# Changing a nanobody against methylated-DNA--protein-cysteine methyltransferase

Target, methylated-DNA--protein-cysteine methyltransferase from a Chloroflexota bacterium: MQYNYSIIETPIGSLSILADNKSLKMLKFSDSFQSFEKNLSMSKILRKKNIVLQNTEKQIQEYFRKERKIFDIPLDISLGTTFQQTVWKSLIDIEYGSLASYADIARNIKHPNAYRAVGNANNSNPISIIIPCHRVVGSNGNLSGYGGGIDKKKFLIDLEGQHD

Starting nanobody (numbered sequentially, without an antibody scheme): QVQLQESGGGLVQAGGSLRLSCAASEHTDDVHAVGWFRQAPGKEREFVAAIRLVIDIKYYADSVKGRFTISRDNAKRTQYLQMSSLKPEDTAVYYCAARSRFKKPRKVENYDYWGQGTQVTVSS

Modelled complex:
């Protein structure tokens, strides 16, 4: 299968995006992409925008301009375990501008004791921002774990609260 | 049971400054955000400012951005609203609010606790 790759510039850094011709596979801050590259052969990836990447770039730019709150991009998370996919789908239900705790997510997926495993799945999110792992916080409101760093997580939370 | 008490309101000339305080009577369970709202005669209560505690993210209504500053002293369980460059349209009863529980801090319906309000009057 052929993958296409592109980079989006944002106010908080570059985003690396990867898709086939049907769906988005990866969206991550480029400073964390190096770990991903070690697990994926780059020789099988074309540095060229297909329609999925073009749509992703447009919608991400609209999001950072506060013009978009909801994404309409086909996602492929099938490489995740069943538990990971369950967590990631639950994250999408967290409303723009709101937060949830790891315990809230664990309860919502019917595994109320699994809050640590939810945290691990949240940190393994392959498609940042669109699957909103930045909206998940500790029960006291503290930030923990985020690809690209806690400062980016805080920035995204702040961005989503600036306009109603 | 939490009681919120505002203070620092009063009459001020346009262009002036006031600092509002809101103290909580006791510790409560989870207070994840605190805020200030205001209500002018004949209008709905509207958002002024809020802060998400712990992560220290501050929110402002467009009408007050750059003129008002929210802050919080957690040890004293007190939030503050520093108001500068006051305008006659800032005249209202100002209410403090607490405990939004991770929901959007700009929304009146998301706060569990409210003060009784303090009058701010800005004369031209």
């Amino acid at each position: 299968m052929q993958y296409n790759y592109s980079i989006i510039e944002t106010p908080i850094g570059s985003l690396s995006i990867l898709a086939d011709n049907k769906s988005l596979k990866m969206l991550k801050f480029s400073d964390s992409f190096q770990s991903f590259e070690k697990n994926l052969s780059m020789s099988k990836i074309l540095r060229k925008k297909n329609i999925v990447l073009q749509n992703t770039e447009k919608q991400i730019q609209e999001y950072f301009r506060k013009e978009r709150k909801i994404f309409d991009i086909p996602l492929d998370i099938s490489l995740g375990t069943t538990f990971q996919q369950t967590v990631w789908k639950s994250l999408i239900d967290i409303e723009y501008g709101s937060l949830a705790s790891y315990a809230d997510i664990a309860r919502n997926i019917k595994h109320p004791n699994a809050y640590r495993a939810v945290g691990n799945a949240n940190n393994s999110n392959p498609i940042s921002i669109i699957i909103p792992c930045h909206r998940v916080v500790g029960s006291n409101g503290n930030l923990s774990g985020y690809g690209g760093g806690i400062d980016k997580k805080k920035f995204l939370i702040d961005l989503e609260g600036q306009h109603d | 049971q939490v009681q919120l008490q505002e203070s620092g309101g009063g009459l001020v000339q346009a262009g002036g400054s006031l600092r509002l305080s809101c103290a909580a009577s006791e510790h409560t369970d989870d207070v994840h955000a605190v805020g200030w709202f205001r209500q002018a005669p004949g209008k709905e209560r509207e958002f002024v400012a809020a802060i998400r505690l712990v992560i220290d993210i501050k929110y402002y209504a467009d009408s007050v951005k750059g003129r008002f500053t929210i802050s919080r002293d957690n040890a004293k369980r007190t939030q503050y609203l520093q108001m500068s460059s006051l305008k006659p349209e800032d005249t209202a009863v100002y209410y403090c609010a607490a405990r939004s529980r991770f929901k959007k801090p700009r929304k009146v319906e998301n706060y569990d606790y409210w003060g009784q309000g303090t009058q701010v009057t800005v004369s031209s």

Every structure here, and every gain, loss or lack of effect, is a computed estimate rather than a measurement.

## R52I and Y59F

Would R52I and Y59F hurt how the nanobody sticks to the target?

Yes, they are predicted to hurt badly. In the binder's CDR2, Arg52 hydrogen-bonds to the backbone of target Gly97 and rests on Leu99, while Tyr59 lies against target Gly161. The new design has no reliable placement, so neither change can be singled out. The starting nanobody remains the current lead.

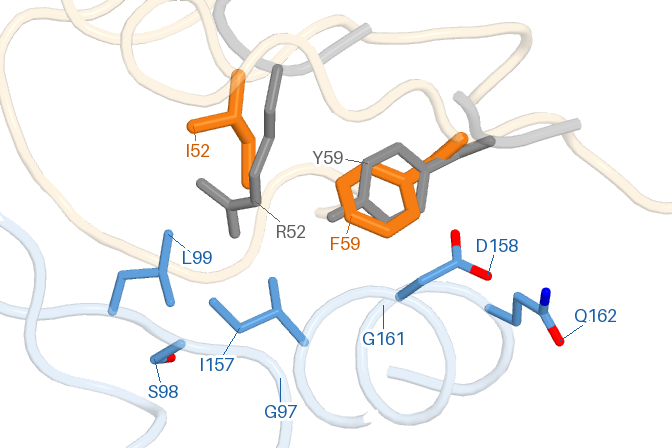
R52I and Y59F near target Gly97, Leu99 and Gly161, with old side chains gray, new ones orange and target residues blue. Only one of the repeated predictions is pictured each time, with dashes for its possible hydrogen bonds; the discussion ignores those that don't recur across predictions.

## R52K, I57L, Y59D and F102Y

Do R52K, I57L, Y59D and F102Y make the binder stick better?

No, predicted binding is far worse, with no trustworthy pose. Besides altering positions 52 and 59, this design touches the binder's Ile57, which sits on the target helix at Lys154, Ile157 and Asp158. It also alters CDR3's Phe102, which shares a backbone hydrogen bond with target Leu99 and contacts Leu99, Val137 and Gly141. A tyrosine hydroxyl may suit those largely nonpolar surroundings poorly.

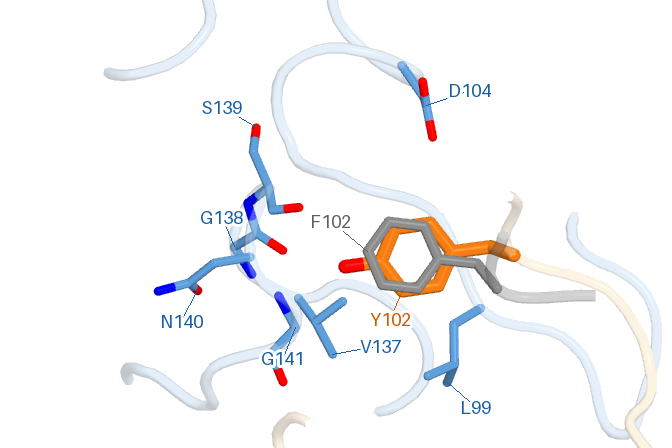
F102Y, overlaid on the earlier pose, near target Leu99, Val137 and Gly141.

## D56Y and Y59H

What's the binding outcome of D56Y and Y59H?

A large predicted reduction, again without a dependable pose. The binder's Asp56 only grazes target Lys154, but tyrosine adds bulk there and removes a possibly helpful negative charge. His59 offers target Gly161 a smaller, more polar ring. Either could be responsible.

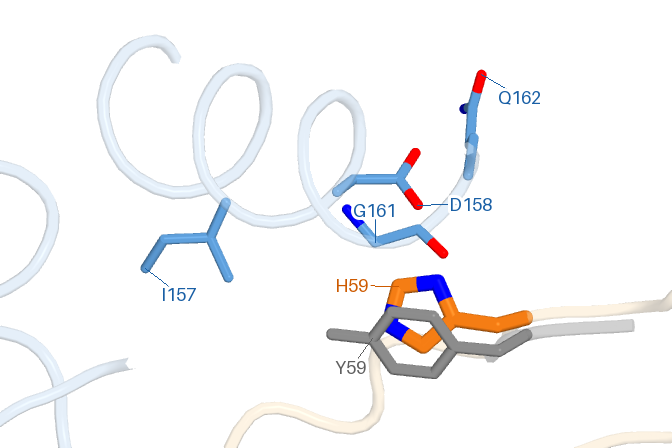
Y59H near target Ile157, Asp158, Gly161 and Gln162.

## H32L and R52Y

Would H32L and R52Y weaken the nanobody's grip?

Yes, the grip is expected to weaken, and the pose shifts. CDR1's His32 touches target Asn140, whereas Leu32 meets target Asp104. The binder's Tyr52 stays on target Leu99 but hydrogen-bonds to its backbone instead of Gly97's. The binder's Val54 and Ile55 leave target Gly141, Asn142 and Leu143 for Leu99, Ala100 and Ser101, apparently a poor trade. The starting nanobody is still the current lead.

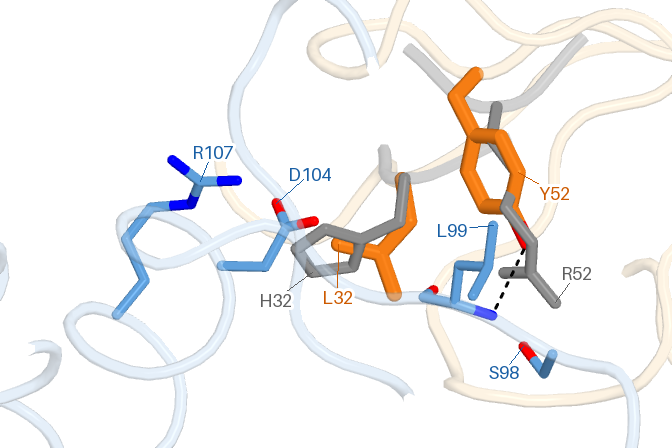
R52Y and H32L near target Ser98, Leu99 and Asp104, with the old binder overlaid on the new pose.

## I57L and V108Q

Do I57L and V108Q strengthen binding?

Yes, they improve predicted binding, and this design becomes the current lead. The binder's Leu57 keeps isoleucine's contacts with target Lys154, Ile157 and Asp158, while CDR3 position 108 has no lasting contact before or after. The binder's Val31 picks up target Asn140 and Gly141 as His32 lets go of Asn140. Leucine, which branches farther from the backbone, may fit the helix better, but its effect is not isolated.

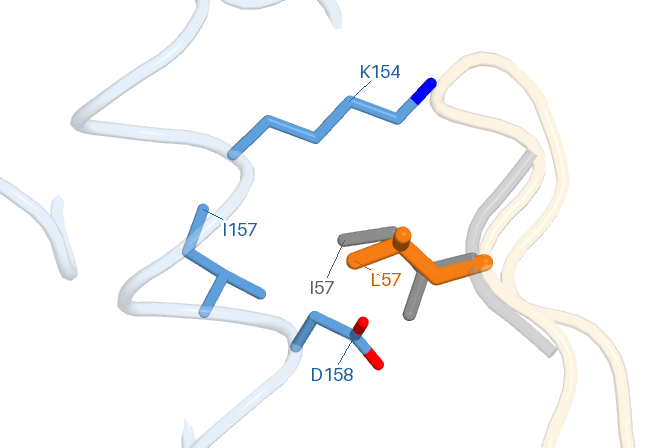
I57L beside target Lys154, Ile157 and Asp158.

## V34G, R52W, V54A and K104N

What do V34G, R52W, V54A and K104N do to binding?

They bring a predicted improvement, and all four pass into the current lead. The binder's Trp52 gives up arginine's hydrogen bond to target Gly97 but still covers Leu99, a natural partner for a broad nonpolar ring. Ala54 keeps target Gly141 and loses Asn142. In CDR3, Lys104's salt bridge to target Glu95 gives way to Asn104's contact with target Gly97 and a backbone hydrogen bond to Ser98. CDR1 position 34 makes no stable contact either way. Closer fit against this target loop may outweigh the lost bonds, though the credit cannot be divided.

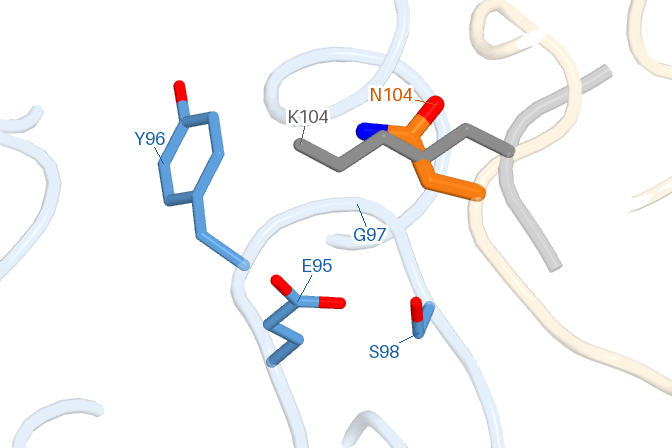
K104N beside target Glu95, Gly97 and Ser98.

## L57V, F102Y and P105Y

Would L57V, F102Y and P105Y hurt binding?

Yes, severely, according to the prediction, and no credible pose emerges. Valine shortens the binder's reach toward the target helix, and Tyr102 again adds a hydroxyl. The binder's Pro105 only brushes target Gly97, but its rigid ring may help shape CDR3.

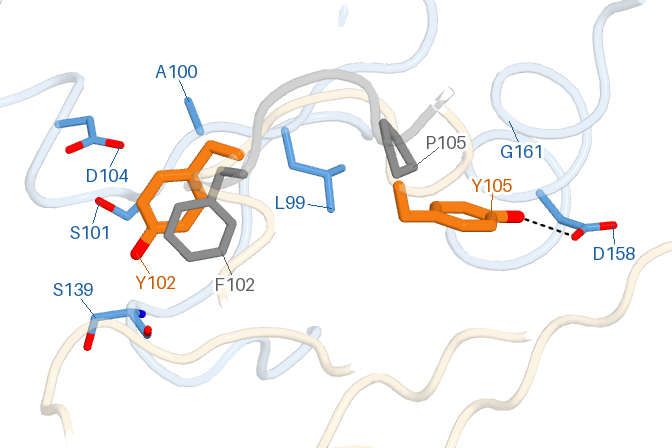
F102Y and P105Y with target Leu99, Ala100, Ser101 and Gly161.

## I55Y, F102Y and R106S

Do I55Y, F102Y and R106S give a tighter complex?

No, the complex is predicted to be much weaker and cannot be placed reliably. In the current lead, Ile55 rests on target Leu143 and makes a backbone hydrogen bond to Lys154, and tyrosine may crowd that spot. The binder's Arg106 hydrogen-bonds to the backbone of target Gly161 and His163 and forms a salt bridge with Asp164. Serine lacks both the reach and the charge. Tyr102 keeps appearing in poor designs, but never alone.

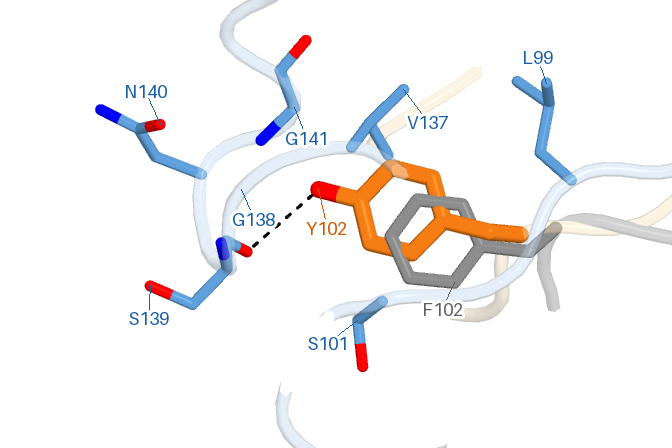
F102Y near target Leu99, Val137 and Gly141.

## I55V, K58I and Y59H

How does binding respond to I55V, K58I and Y59H?

With a steep predicted drop and no dependable pose. The binder's Val55 has less side chain to offer target Leu143, and Ile58 removes a positive charge at the fringe of target Asp158. His59 replaces a tyrosine that, in the current lead, lies on target Asp158 and Gly161 and hydrogen-bonds to Ile157's backbone. Several losses may be adding up.

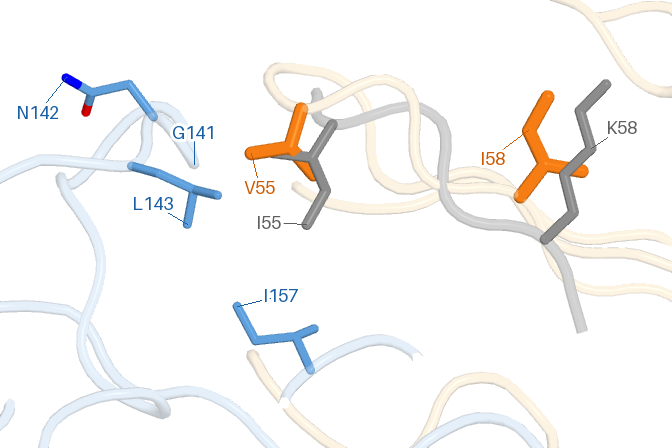
I55V and K58I with target Gly141, Leu143 and Ile157.

## L57P, Y59F and F102M

Would L57P, Y59F and F102M loosen the binder's hold?

Yes, the hold is expected to loosen greatly, and the pose is uncertain. Proline restricts the CDR2 backbone where Leu57 meets the target helix. Met102 replaces the flat ring beside target Leu99 and Val137 with a flexible chain. Both are more drastic than removing Tyr59's hydroxyl, making them the likelier causes.

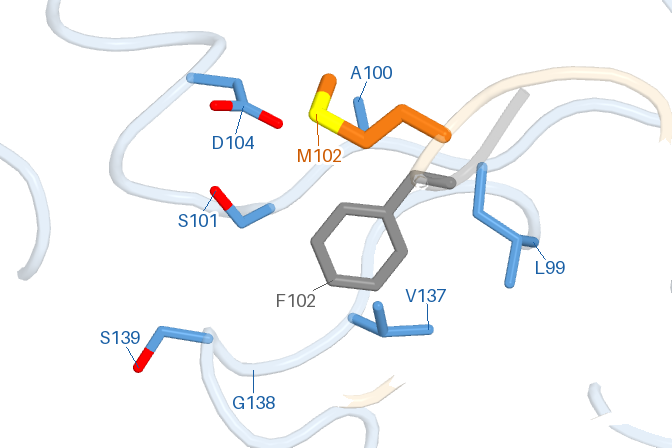
F102M, overlaid on the earlier pose, near target Leu99, Ala100 and Val137.

## L57F, F102E and N104A

Do L57F, F102E and N104A help the nanobody stick?

No, computed binding is far poorer, with no convincing placement. The binder's Glu102 would bring a charge to target Leu99 and Val137, which is probably costly. Phe57 adds bulk against the target helix, and Ala104 trims the side chain that meets target Gly97.

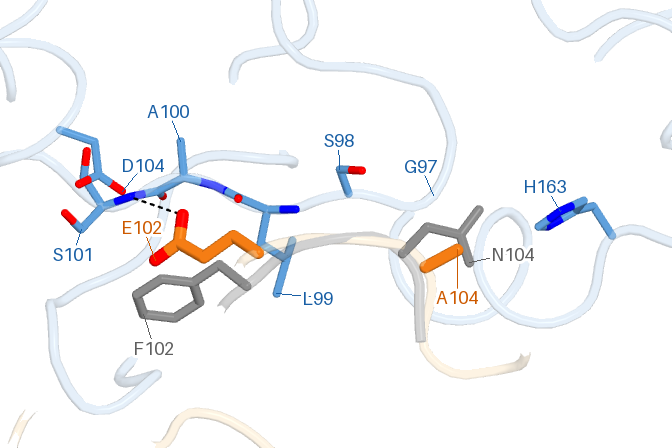
F102E and N104A near target Gly97, Ser98 and Leu99.

## L57F, Y59T, K103T and P105Y

What's the effect on binding of L57F, Y59T, K103T and P105Y?

A major predicted loss, with no trustworthy pose. The binder's Lys103 and Pro105 only skim target Ser98 and Gly97, respectively. Positions 57 and 59 both bear directly on the target helix, so enlarging one and stripping the ring from the other plausibly spoils the fit.

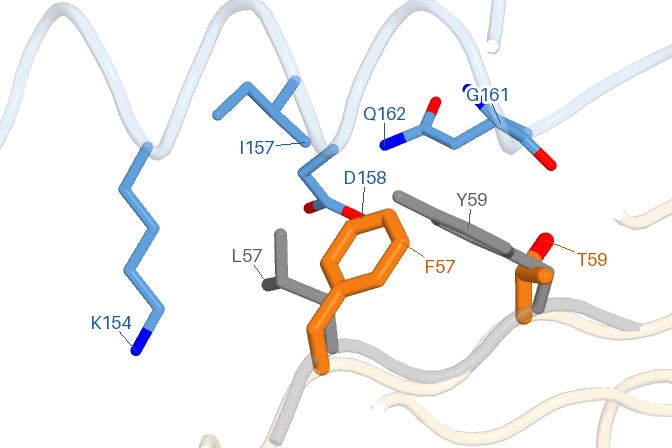
L57F and Y59T, overlaid on the earlier pose, beside target Lys154, Ile157, Asp158 and Gly161.

## W52L, F102L and R106A

Would W52L, F102L and R106A harm binding?

Yes, the predicted harm is large, and the binder has no reliable position. Both of its rings on target Leu99 become smaller leucines, while Ala106 cannot form arginine's salt bridge to target Asp164. Staying hydrophobic may not be enough to cover Leu99.

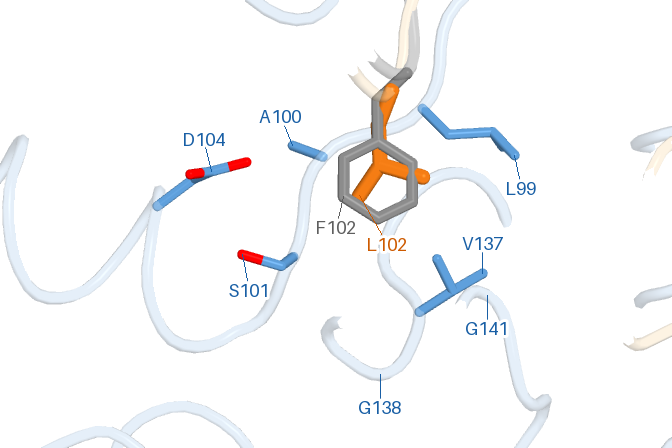
F102L near target Leu99, Ala100, Val137 and Gly141.

## L57I, N104H, R106P and K107Q

Do L57I, N104H, R106P and K107Q make the binder stick better?

No, it is expected to stick much less well, and no firm pose is found. The current lead's Arg106 and Lys107 pair with target Asp164 and Glu95, respectively, and both charges disappear. His104 also puts a ring beside target Gly97. Ile57 supports a pose in the starting nanobody, so the CDR3 changes are the stronger suspects.

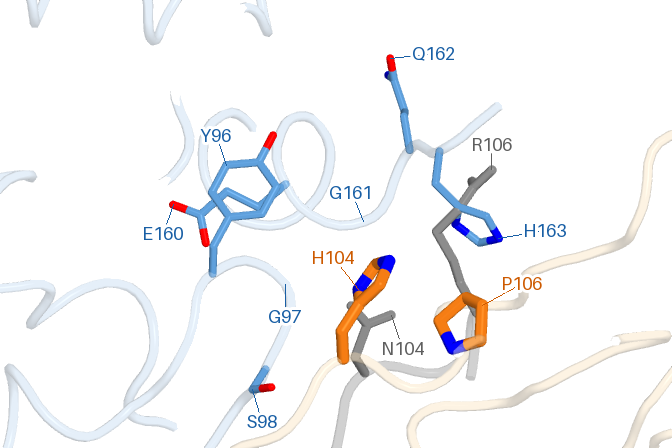
N104H and R106P near target Gly97, Ser98, Gly161 and His163.

## V31Y and W52L

What's the binding outcome of V31Y and W52L?

A sharp predicted reduction. The binder's Val31 touches target Asn140, but Tyr31 finds no lasting partner. Leu52 loses tryptophan's contact with target Leu99 and merely grazes Ile157. This suggests leucine is too small for the job, although the CDR1 loss may contribute too.

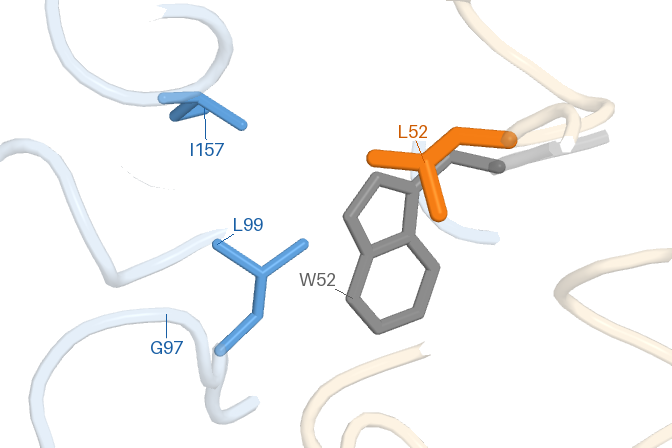
W52L with target Gly97, Leu99 and Ile157.

## I55L, Y59F and K107R

Would I55L, Y59F and K107R hurt how the binder sticks?

No, they are actually predicted to help, and this design becomes the current lead. The binder's Leu55 keeps target Leu143 and the backbone hydrogen bond to Lys154, and adds target Ile157. That extra nonpolar contact is a plausible source of the gain, though it is not tested alone. Phe59 loses the hydrogen bond to target Ile157 but stays on Asp158 and Gly161, and Arg107 preserves the salt bridge to target Glu95. Since Y59F is tolerated here, its earlier poor showings probably reflect the residues around it or changed with it.

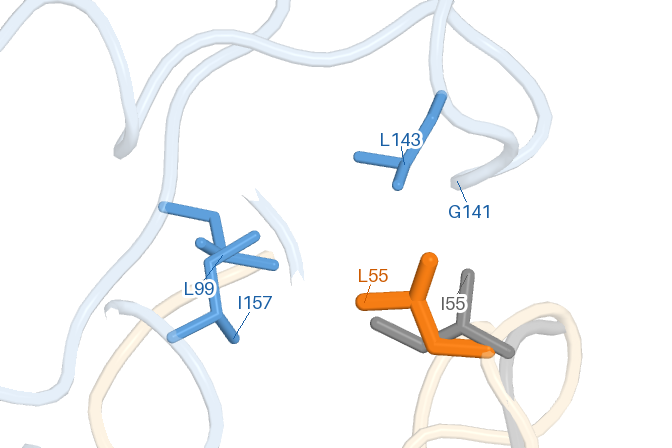
I55L near target Leu143 and Ile157.

## H32Y and W52Y

Do H32Y and W52Y strengthen the interaction?

No, the modelled interaction is far weaker, with no dependable pose. The binder's His32, which contacts target Asn140 in the current lead, grows larger, while the ring on target Leu99 becomes smaller and gains a hydroxyl. Both designs with Tyr52 fare poorly, but both also change His32, so the cause stays open.

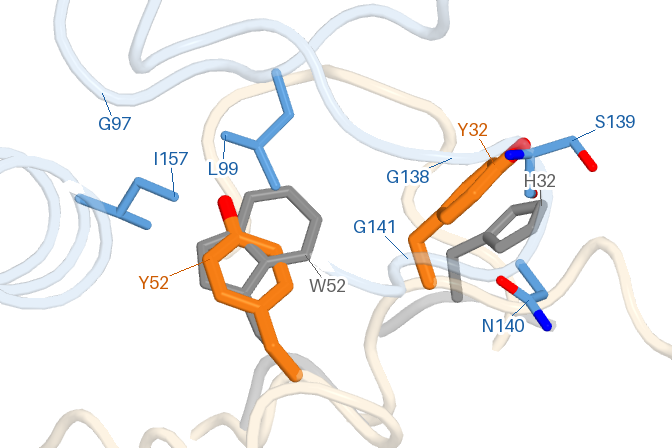
H32Y and W52Y near target Asn140, Gly97 and Leu99.

## F102L and R107N

What happens to binding with F102L and R107N?

It is predicted to decline, so the current lead stands. The binder's Leu102 keeps the backbone hydrogen bond to target Leu99 and contacts with Leu99 and Ala100, but trades Val137 and Gly141 for Ser101. Asn107 loses the salt bridge to target Glu95. Elsewhere, the binder's Val31 replaces His32 on target Asn140, and Phe59 and Arg106 pick up target Gln162. These additions apparently cannot offset the shorter reach at 102 and the missing charge.

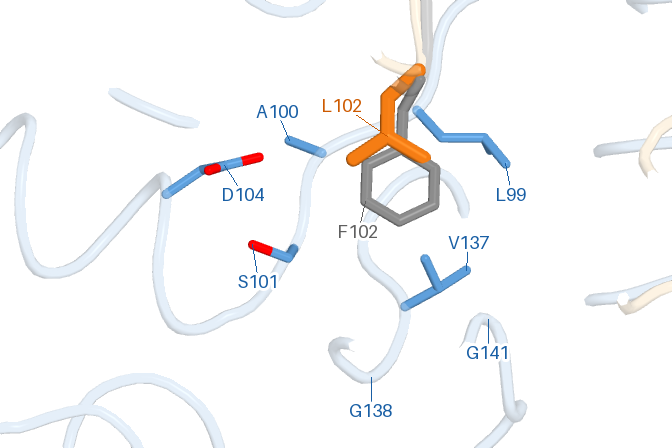
F102L near target Leu99, Ala100, Ser101, Val137 and Gly141.

## What this target wants from a binder

The best design overall carries V34G, R52W, V54A, I55L, I57L, Y59F, K104N, K107R and V108Q. It is predicted to bind far better than the starting nanobody, and its interface is modelled with confidence.

Its sequence: QVQLQESGGGLVQAGGSLRLSCAASEHTDDVHAGGWFRQAPGKEREFVAAIWLALDLKFYADSVKGRFTISRDNAKRTQYLQMSSLKPEDTAVYYCAARSRFKNPRRQENYDYWGQGTQVTVSS

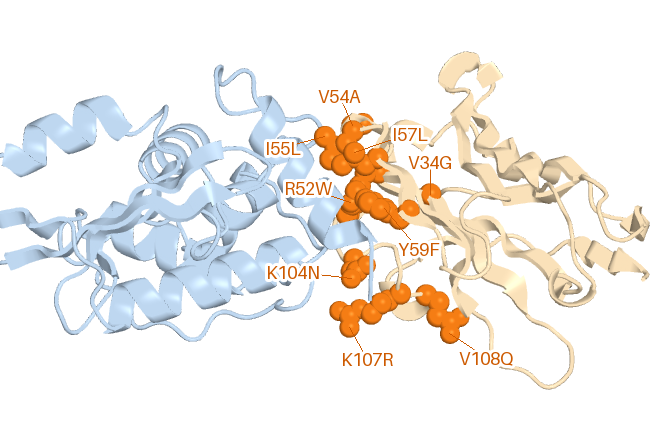
The whole final complex, with the target pale blue, the binder pale orange and side chains that differ from the start as orange spheres.

The predictions favor large nonpolar rings around target Leu99: the binder's Trp52, and Phe102, which also reaches target Ala100, Val137 and Gly141. Along the target helix from Lys154 to Gly161, they favor binder leucines at 55 and 57 and an aromatic ring at 59, where the hydroxyl is dispensable. The binder's small Ala54 sits on target Gly141, its Asn104 follows target Gly97 and Ser98, and its His32 meets target Asn140. Long, positive side chains at binder positions 106 and 107 suit target Asp164 and Glu95.

The predictions argue against replacing Phe102, shrinking Trp52, moving away from leucine-sized side chains at 55 and 57, putting small or more polar residues at 59, and removing the charges at 106 and 107. Every design combines several changes, so these preferences are inferred from patterns rather than established position by position.